A nanobody designed against endoribonuclease L-PSP

The target, endoribonuclease L-PSP from Alphaproteobacteria: MSLPERFGIIATEQLSISLGTAHRGFVSVCTVPSDTSAGIEGQVAQVLATLDGLLAEAGTGKSRLLTATIWLRRMADYPGMVAAWNRWVDPANPPALTCCRADMARPDILVEIKLTAAR

The starting nanobody: QVQLQESGGGLVQPGGSLRLSCAASGGTVRFVSSSWVRQAPGEGREWVSSIRDSDGATFYADSVKGRFTIARDNVKNTLYLLMDSLKSDDTAVYYCAKLAASSLYGGYSHWGQGTQVTVSS

Computed backbone of the complex, before any changes:
């Protein structure tokens, strides 16, 4: 039985995660912005750029998305999130989307995005 | 603290070439991914290319495949982007972005200030 592939491995004394994984035709990628001085559109753009790189590393891309889960710290940012998302998404191949309010690990993180994709 | 500084941007004609550099200084950090990301006026950030630090594997956005080459010099601690066959669509600020193995949560943990590339006739 083969092990899943892992990408963007983060290992500290307090946290071990992979920003991306792939197994048997399924890819999952997830991250938050690192530069949280930006407003919602800038934070979303940072996250999506990181996720593009991880998808490419896994051998796939945004035209093969299955699902997107977007957590927002506050729903007042929904219009700004939508604007940044629509500039990025492949309009011919949109994923199934969930967007919900959530508390983030730090208060200055406005968004977290998880994508799944076929490979 | 590690700081990233890009250089090599400028004005170039369509079909021309540029070489961007990103020098890392100010400390020692183990990176797992080293990338170029660009932003055109009025647009979001667009991932361009990455090199995986563990094995040197390279990855490219479809929009730049065959025209751009990412490379690194580990002795000089410098990341490069060789840009050939430049088009007006390549006009953007280009950022060096790196993911540290010690990042607390995710995302590119280190960003440079950016270097402007302008492709016009």
């Amino acid at each position: 039985m083969s092990l899943p592939e892992r990408f963007g491995i983060i290992a500290t004394e307090q946290l071990s995660i992979s920003l991306g994984t792939a197994h048997r035709g399924f890819v999952s990628v997830c991250t938050v912005p690192s530069d949280t001085s930006a407003g919602i559109e800038g934070q979303v753009a940072q996250v999506l750029a990181t996720l593009d790189g991880l998808l490419a590393e896994a051998g796939t891309g945004k035209s093969r998305l299955l699902t997107a889960t977007i957590w927002l710290r506050r729903m007042a940012d929904y219009p700004g999130m939508v604007a940044a998302w629509n500039r990025w998404v492949d309009p011919a191949n949109p994923p199934a989307l969930t967007c919900c309010r959530a508390d983030m690990a730090r208060p200055d993180i406005l968004v977290e995005i998880k994508l799944t994709a076929a490979r | 603290q590690v700081q990233l500084q890009e250089s090599g941007g400028g004005l170039v004609q369509p079909g021309g070439s540029l070489r961007l550099s990103c020098a890392a200084s100010g400390g020692t950090v183990r990176f797992v991914s080293s990338s170029w990301v660009r932003q055109a006026p009025g647009e979001g950030r667009e991932w361009v290319s990455s090199i995986r630090d563990s094995d040197g594997a390279t990855f490219y956005a479809d929009s730049v495949k065959g025209r751009f080459t990412i490379a690194r010099d580990n002795v000089k601690n410098t990341l490069y982007l060789l840009m050939d066959s430049l088009k007006s669509d390549d006009t953007a600020v280009y950022y060096c972005a790196k993911l540290a193995a010690s990042s607390l949560y995710g995302g590119y943990s280190h960003w440079g200030q950016g270097t402007q590339v302008t492709v016009s006739s």

The site combines a helical face of the target with nearby strands and loops. The binder's framework residue Trp47 lies against target Ala49, Asp52, Gly53 and Ala56, and its CDR2 loop reaches Ala56 and Glu57 on the same helix. Its CDR3 loop covers the region around target Ile10, Leu19 and Thr31. Numbering is sequential along each chain, with no antibody scheme applied. All structures and effects on binding described here are computed rather than measured.

Trial 1 swaps binder glycine 106 to tyrosine. This CDR3 glycine only brushes target Leu19, Thr31, Val32 and Ser34. The modelled interface deteriorates sharply, and the swap is dropped. No reliable pose emerges, possibly because an aromatic ring has no room where the loop runs close to the target.

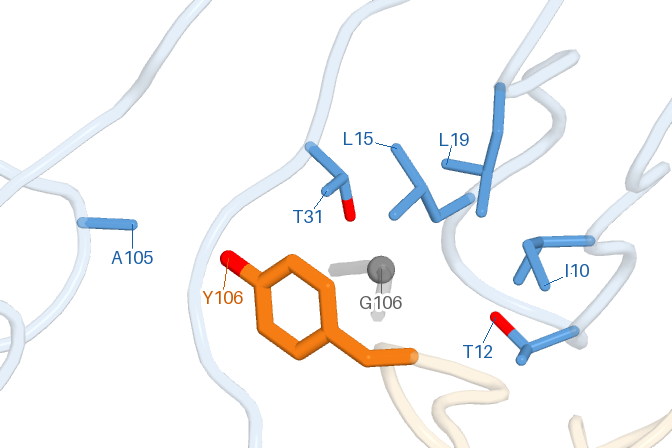
Glycine 106 to tyrosine, overlaid on the earlier pose near target Leu19 and Thr31, with the old residue gray, the new one orange and target residues blue. Throughout, dashed lines are the polar contacts of just the one model drawn; the text goes by what most predictions agree on, which may be fewer bonds.

Trial 2 changes binder arginine 52 to lysine and tyrosine 105 to serine. Arg52, in CDR2, forms a salt bridge with target Glu57. Tyr105, in CDR3, rests against target Val32, Ala105 and Glu112 and hydrogen-bonds to that glutamate. The pair is predicted to impair binding severely, and the binder cannot be placed with confidence. Lysine may be a poorer partner for Glu57, but the two effects cannot be separated.

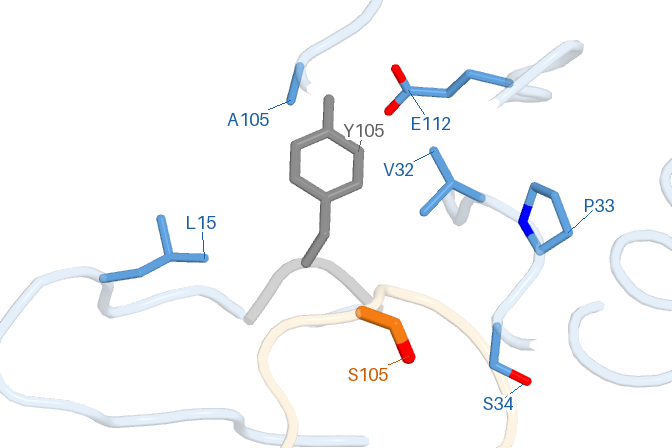
Tyrosine 105 to serine, with target Val32, Ala105 and Glu112.

Trial 3 swaps binder arginine 52 to asparagine, altering only the partner of target Glu57. The result is a large predicted loss, with no dependable pose. Asparagine is short and neutral, so the missing salt bridge is a likely cause.

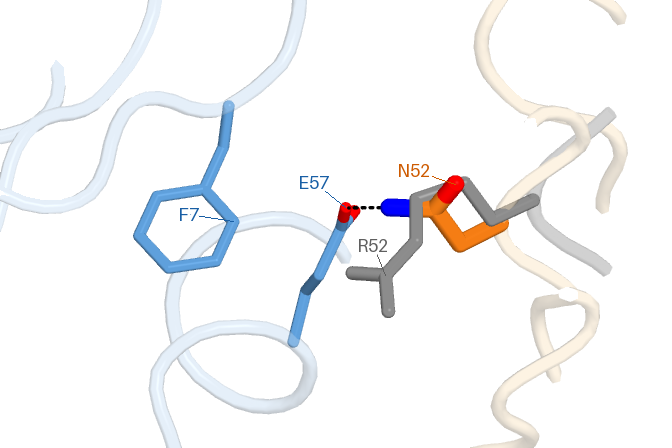
Arginine 52 to asparagine, with target Phe7 and Glu57.

Trial 4 makes two CDR3 swaps, leucine 104 to valine and tyrosine 108 to asparagine. The leucine grazes target Leu15, while the tyrosine lies against target Thr50 and makes a backbone hydrogen bond to target Ser34. Predicted binding is about the same, so the starting design stays. Val104 now packs against target Leu15 and Asn108 against target Ile10. Binder Ala101 and Gly107 lose their backbone hydrogen bonds while Tyr105 and Ser109 gain others, and these changes may cancel out.

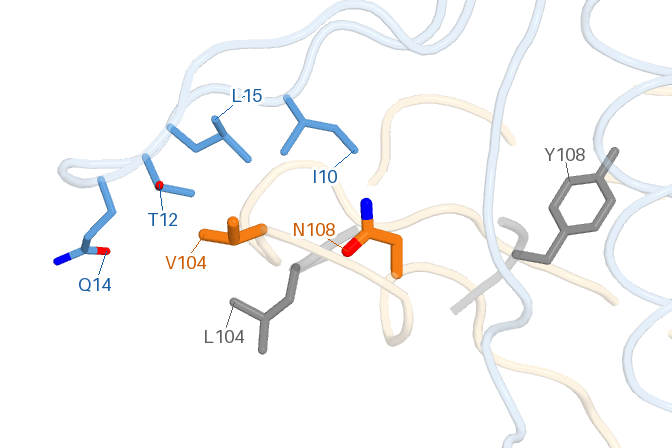
Tyrosine 108 to asparagine and leucine 104 to valine near target Ile10 and Leu15, with the old binder overlaid on the new pose.

Trial 5 changes binder serine 103 to aspartate and glycine 106 to phenylalanine. The serine sits against target Ile10, and the glycine lightly touches the patch around target Thr31. Together the swaps are expected to hurt. The pose is too uncertain to give contacts, though crowding by a ring at position 106 would agree with trial 1.

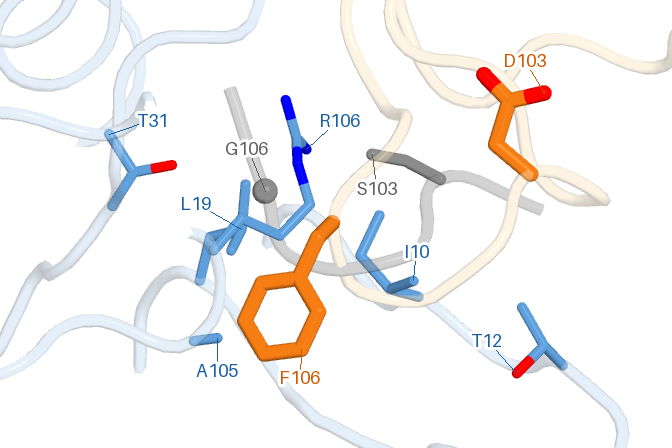
Glycine 106 to phenylalanine and serine 103 to aspartate, overlaid on the earlier pose near target Ile10, Leu19 and Thr31.

Trial 6 swaps binder glycine 107 to phenylalanine, at a point where the CDR3 backbone hydrogen-bonds to target Thr31. This is predicted to destabilize the complex greatly, and no convincing pose is found. A bulky side chain probably keeps the backbone from approaching closely enough to make that bond.

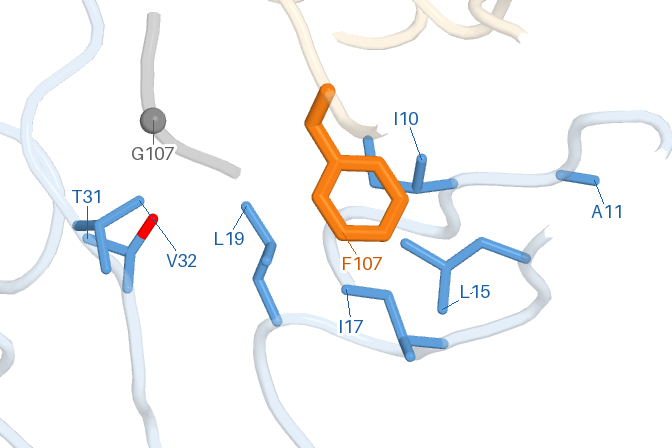
Glycine 107 to phenylalanine, overlaid on the earlier pose near target Leu19, Thr31 and Val32.

Trial 7 changes binder tyrosine 105 to histidine and tyrosine 108 to aspartate. The first contacts target Val32, Ala105 and Glu112, and the second target Ser34 and Thr50. The modelled interface deteriorates. His105 retains only the contacts with Glu112, and Asp108 hardly reaches Ser34. Backbone hydrogen bonds rearrange much as in trial 4, so the reduced packing at the two swapped positions may account for the loss.

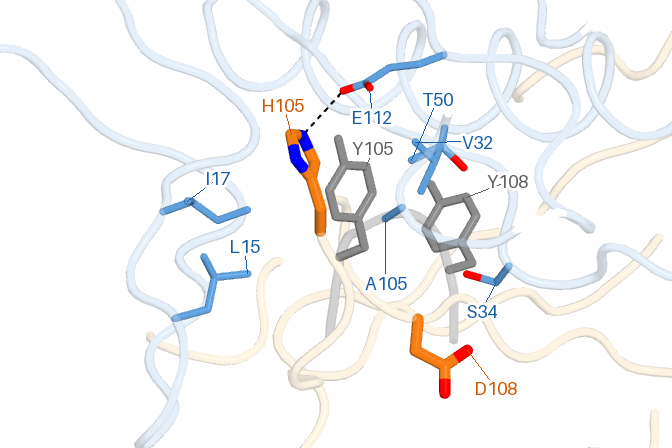
Tyrosine 105 to histidine and tyrosine 108 to aspartate, with target Val32, Ser34, Thr50 and Glu112.

Trial 8 swaps binder serine 102 to aspartate and serine 103 to aspartate. Ser102 skims target Ala11 and Thr12, while Ser103 rests on target Ile10. Predicted binding hardly moves, and the starting design remains the best design so far. Asp102 gains a salt bridge with target Arg106, but Asp103 leaves Ile10 for faint contacts nearby. The new charge pair may only offset the lost packing.

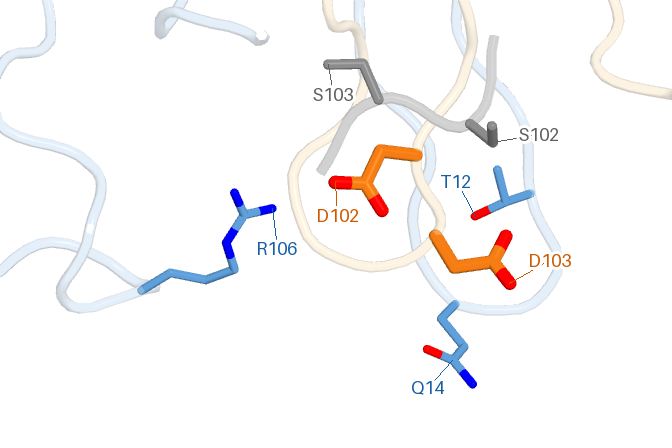
Serines 102 and 103 to aspartate near target Thr12, Gln14 and Arg106, with the old binder overlaid on the new pose.

Trial 9 changes binder phenylalanine 59 to arginine and alanine 101 to proline. Phe59, in CDR2, covers target Ala56 and Glu57, and Ala101, in CDR3, bonds backbone to backbone with target Ala11. A large predicted loss follows, with no trustworthy pose. Either swap could be responsible, since arginine removes a flat nonpolar surface and proline restricts the backbone and lacks its amide hydrogen.

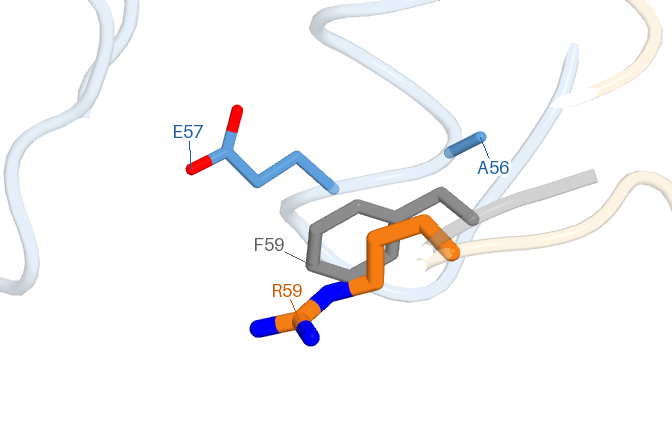
Phenylalanine 59 to arginine, with target Ala56 and Glu57.

Trial 10 swaps binder tyrosine 105 to glycine. The tyrosine touches target Val32 and Ala105 and hydrogen-bonds to target Glu112. The modelled interface improves, and this becomes the best design so far. Gly105 makes a backbone hydrogen bond to target Thr31, and binder Tyr108 gains packing against target Ala49. Glycine's flexibility plausibly lets the loop settle against the strand, which seems to outweigh the ring's contacts.

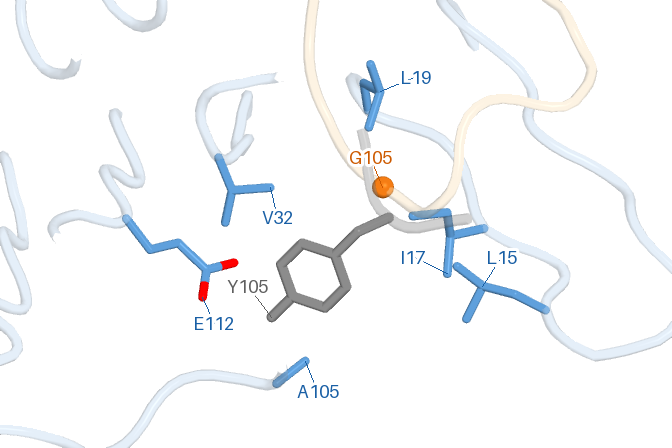
Tyrosine 105 to glycine, with target Val32, Ala105 and Glu112.

Trial 11 changes binder serine 50 to threonine and tyrosine 108 to proline. The CDR2 serine just reaches target Gly53. The tyrosine now packs against target Ala49 and Thr50, with backbone hydrogen bonds to target Ser34 and Thr50. The pair is predicted to stabilize the complex, and both swaps are carried forward. Pro108 keeps the Ser34 bond and the packing against target Thr50. In the framework, Arg45 gains a salt bridge with target Asp35 and Trp111 a hydrogen bond to Ser34, although some other contacts lapse. Proline may stiffen CDR3 in a useful shape, but this trial does not isolate it.

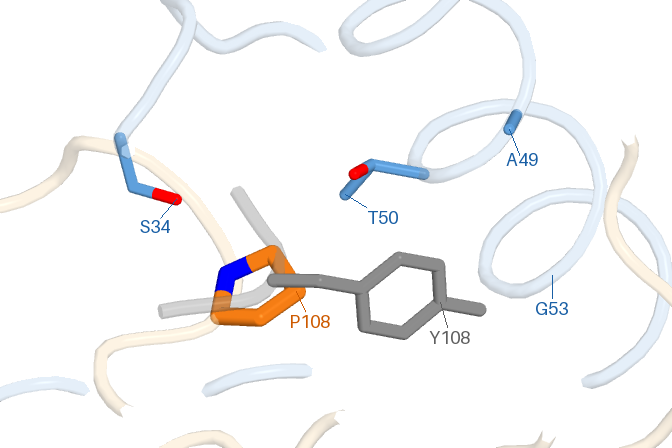
Tyrosine 108 to proline, with target Ser34, Ala49 and Thr50.

Trial 12 swaps binder arginine 52 to histidine, at the salt bridge with target Glu57. This is expected to hurt badly, and the binder's placement becomes uncertain. Like asparagine, histidine is shorter than arginine and usually uncharged, so it probably cannot maintain the bridge.

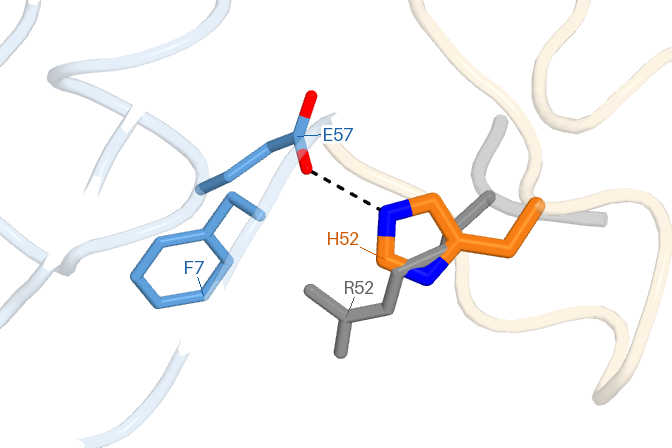
Arginine 52 to histidine, with target Phe7 and Glu57.

Trial 13 changes binder leucine 104 to asparagine and glycine 107 to leucine. Leu104 now lies against target Thr12, and Gly107 has its backbone bond to target Thr31. The modelled interface deteriorates markedly. The pose shifts, leaving Leu107 against target Ser34, Arg106 and Ile109 and Asn104 without a steady partner. Binder Arg45 loses its salt bridge and Pro108 its hydrogen bond. Given trial 6, bulk at position 107 is the likelier cause.

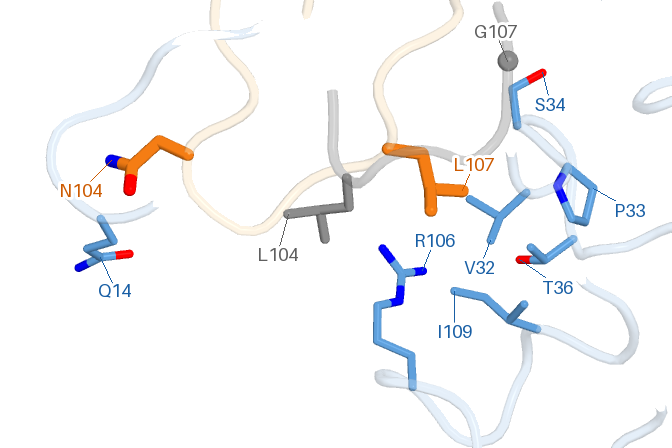
Glycine 107 to leucine and leucine 104 to asparagine near target Ser34, Arg106 and Ile109, with the old binder overlaid on the new pose.

Trial 14 swaps binder glycine 107 to isoleucine, again at the backbone bond to target Thr31. The predicted loss is large, and no pose can be relied on. Aromatic and aliphatic replacements fare alike, which suggests a need for glycine's small size or its backbone freedom.

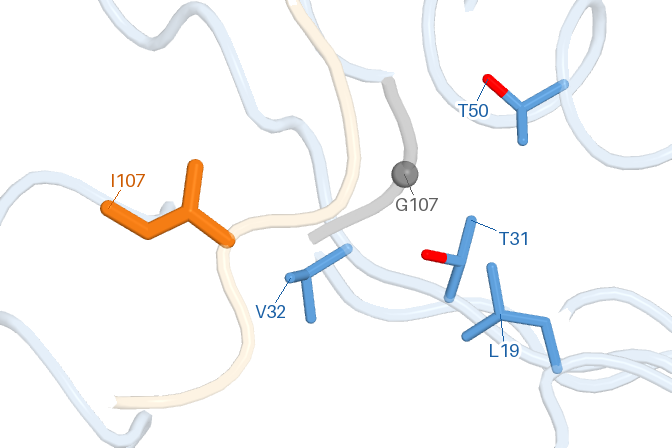
Glycine 107 to isoleucine, overlaid on the earlier pose near target Leu19, Thr31 and Val32.

Trial 15 swaps binder phenylalanine 59 to asparagine. The ring lies across target Ala56 and Glu57. The swap is predicted to impair binding greatly and leaves the pose unresolved. A small polar amide probably cannot replace the broad nonpolar contact with the helix.

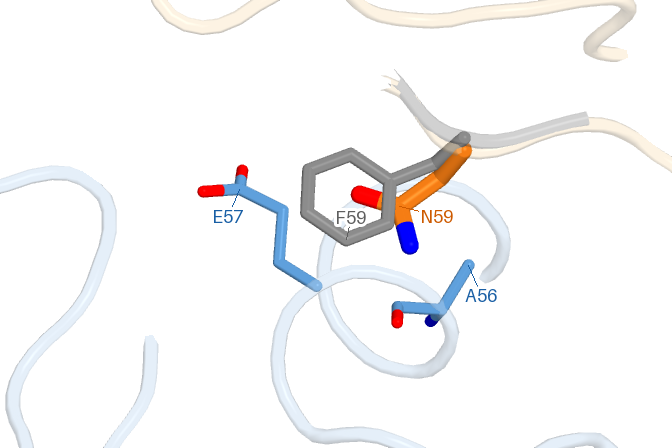
Phenylalanine 59 to asparagine, overlaid on the earlier pose near target Ala56 and Glu57.

Trial 16 swaps binder leucine 99 to threonine. This CDR3 leucine nestles against target Gly8 and Leu19. The complex is predicted to be strongly destabilized. Thr99 makes no lasting contact, and binder Ala101 loses its backbone bond to target Ala11. Leucine's longer nonpolar side chain may both fill this patch and hold the neighboring backbone in place.

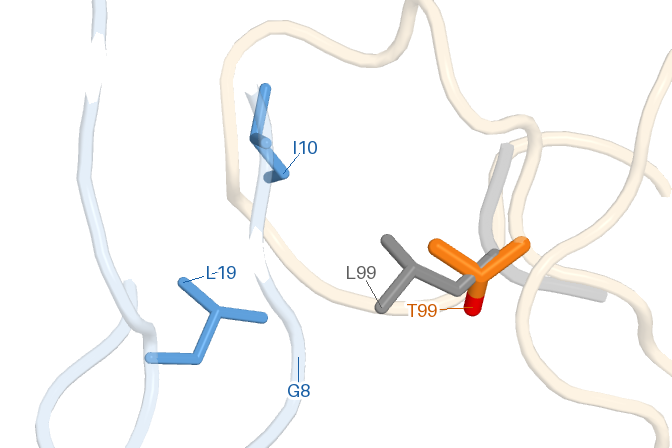
Leucine 99 to threonine, with target Gly8, Ile10 and Leu19.

Trial 17 changes binder serine 102 to arginine and leucine 104 to glycine, still working from the design of trial 11. The serine brushes target Ile10, Ala11 and Thr12, and the leucine rests on Thr12. The result is a predicted gain, and both swaps enter the best design so far. Arg102 only grazes target Ala11, and Gly104 target Thr12. These contacts do not explain the gain, and neither swap can be credited alone.

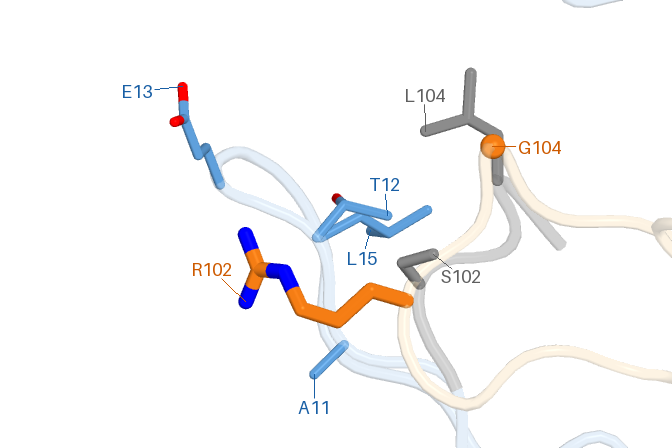
Leucine 104 to glycine and serine 102 to arginine, with target Ala11, Thr12, Glu13 and Leu15.

Trial 18 swaps binder threonine 50 to serine, its starting residue. The threonine lightly touches target Gly53 and Glu57. Predicted binding is essentially unchanged, so threonine stays. Ser50 has no steady contact, and some packing shifts elsewhere. The extra methyl group appears to matter little, which points to Pro108 as the likelier source of the gain in trial 11.

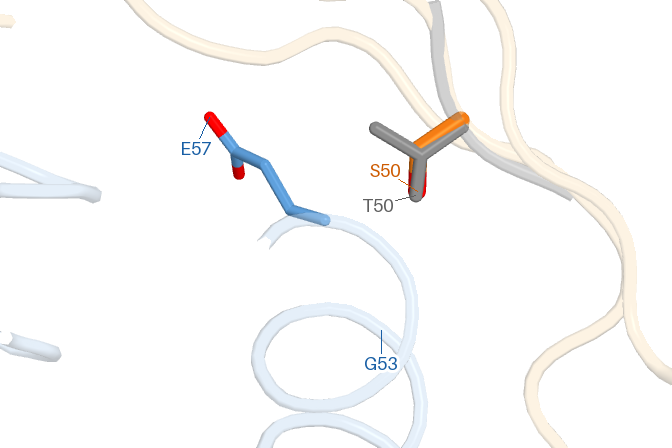
Threonine 50 to serine, with target Gly53 and Glu57.

The best design overall comes from trial 17: QVQLQESGGGLVQPGGSLRLSCAASGGTVRFVSSSWVRQAPGEGREWVSTIRDSDGATFYADSVKGRFTIARDNVKNTLYLLMDSLKSDDTAVYYCAKLAARSGGGGPSHWGQGTQVTVSS

It carries serine 50 to threonine, serine 102 to arginine, leucine 104 to glycine, tyrosine 105 to glycine and tyrosine 108 to proline. Its predicted binding is far better than that of the starting design, and its interface is modelled with confidence.

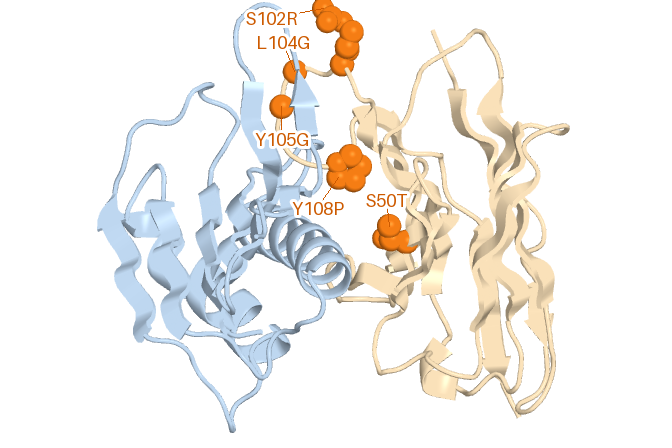
The whole final complex, with the target pale blue, the binder pale orange and the side chains that differ from the start as orange spheres.

Along the target's helix, the predictions favor a long, positively charged side chain beside aromatic ones. Binder Arg52 pairs with target Glu57 and Phe59 covers target Ala56, and shorter polar replacements at either position bring large predicted losses. Framework residues Trp47, Arg45 and Trp111 add packing on the helix, a salt bridge to target Asp35 and a hydrogen bond to target Ser34, respectively, although no trial varies them.

Along the strands and loops, the predictions favor a CDR3 that binds largely through its backbone, with a nonpolar anchor at Leu99 against target Gly8 and Ile10. Binder Ala101 bonds to target Ala11, Gly107 to target Thr31 and Val32, and Pro108 to target Ser34. Glycine is preferred to tyrosine at binder position 105, and proline appears to suit 108. Position 50 accepts serine or threonine, and positions 102 to 104 tolerate several changes. The predictions argue against bulky side chains at binder positions 106 and 107, a small polar residue at 99, and giving up the arginine at 52 or the ring at 59.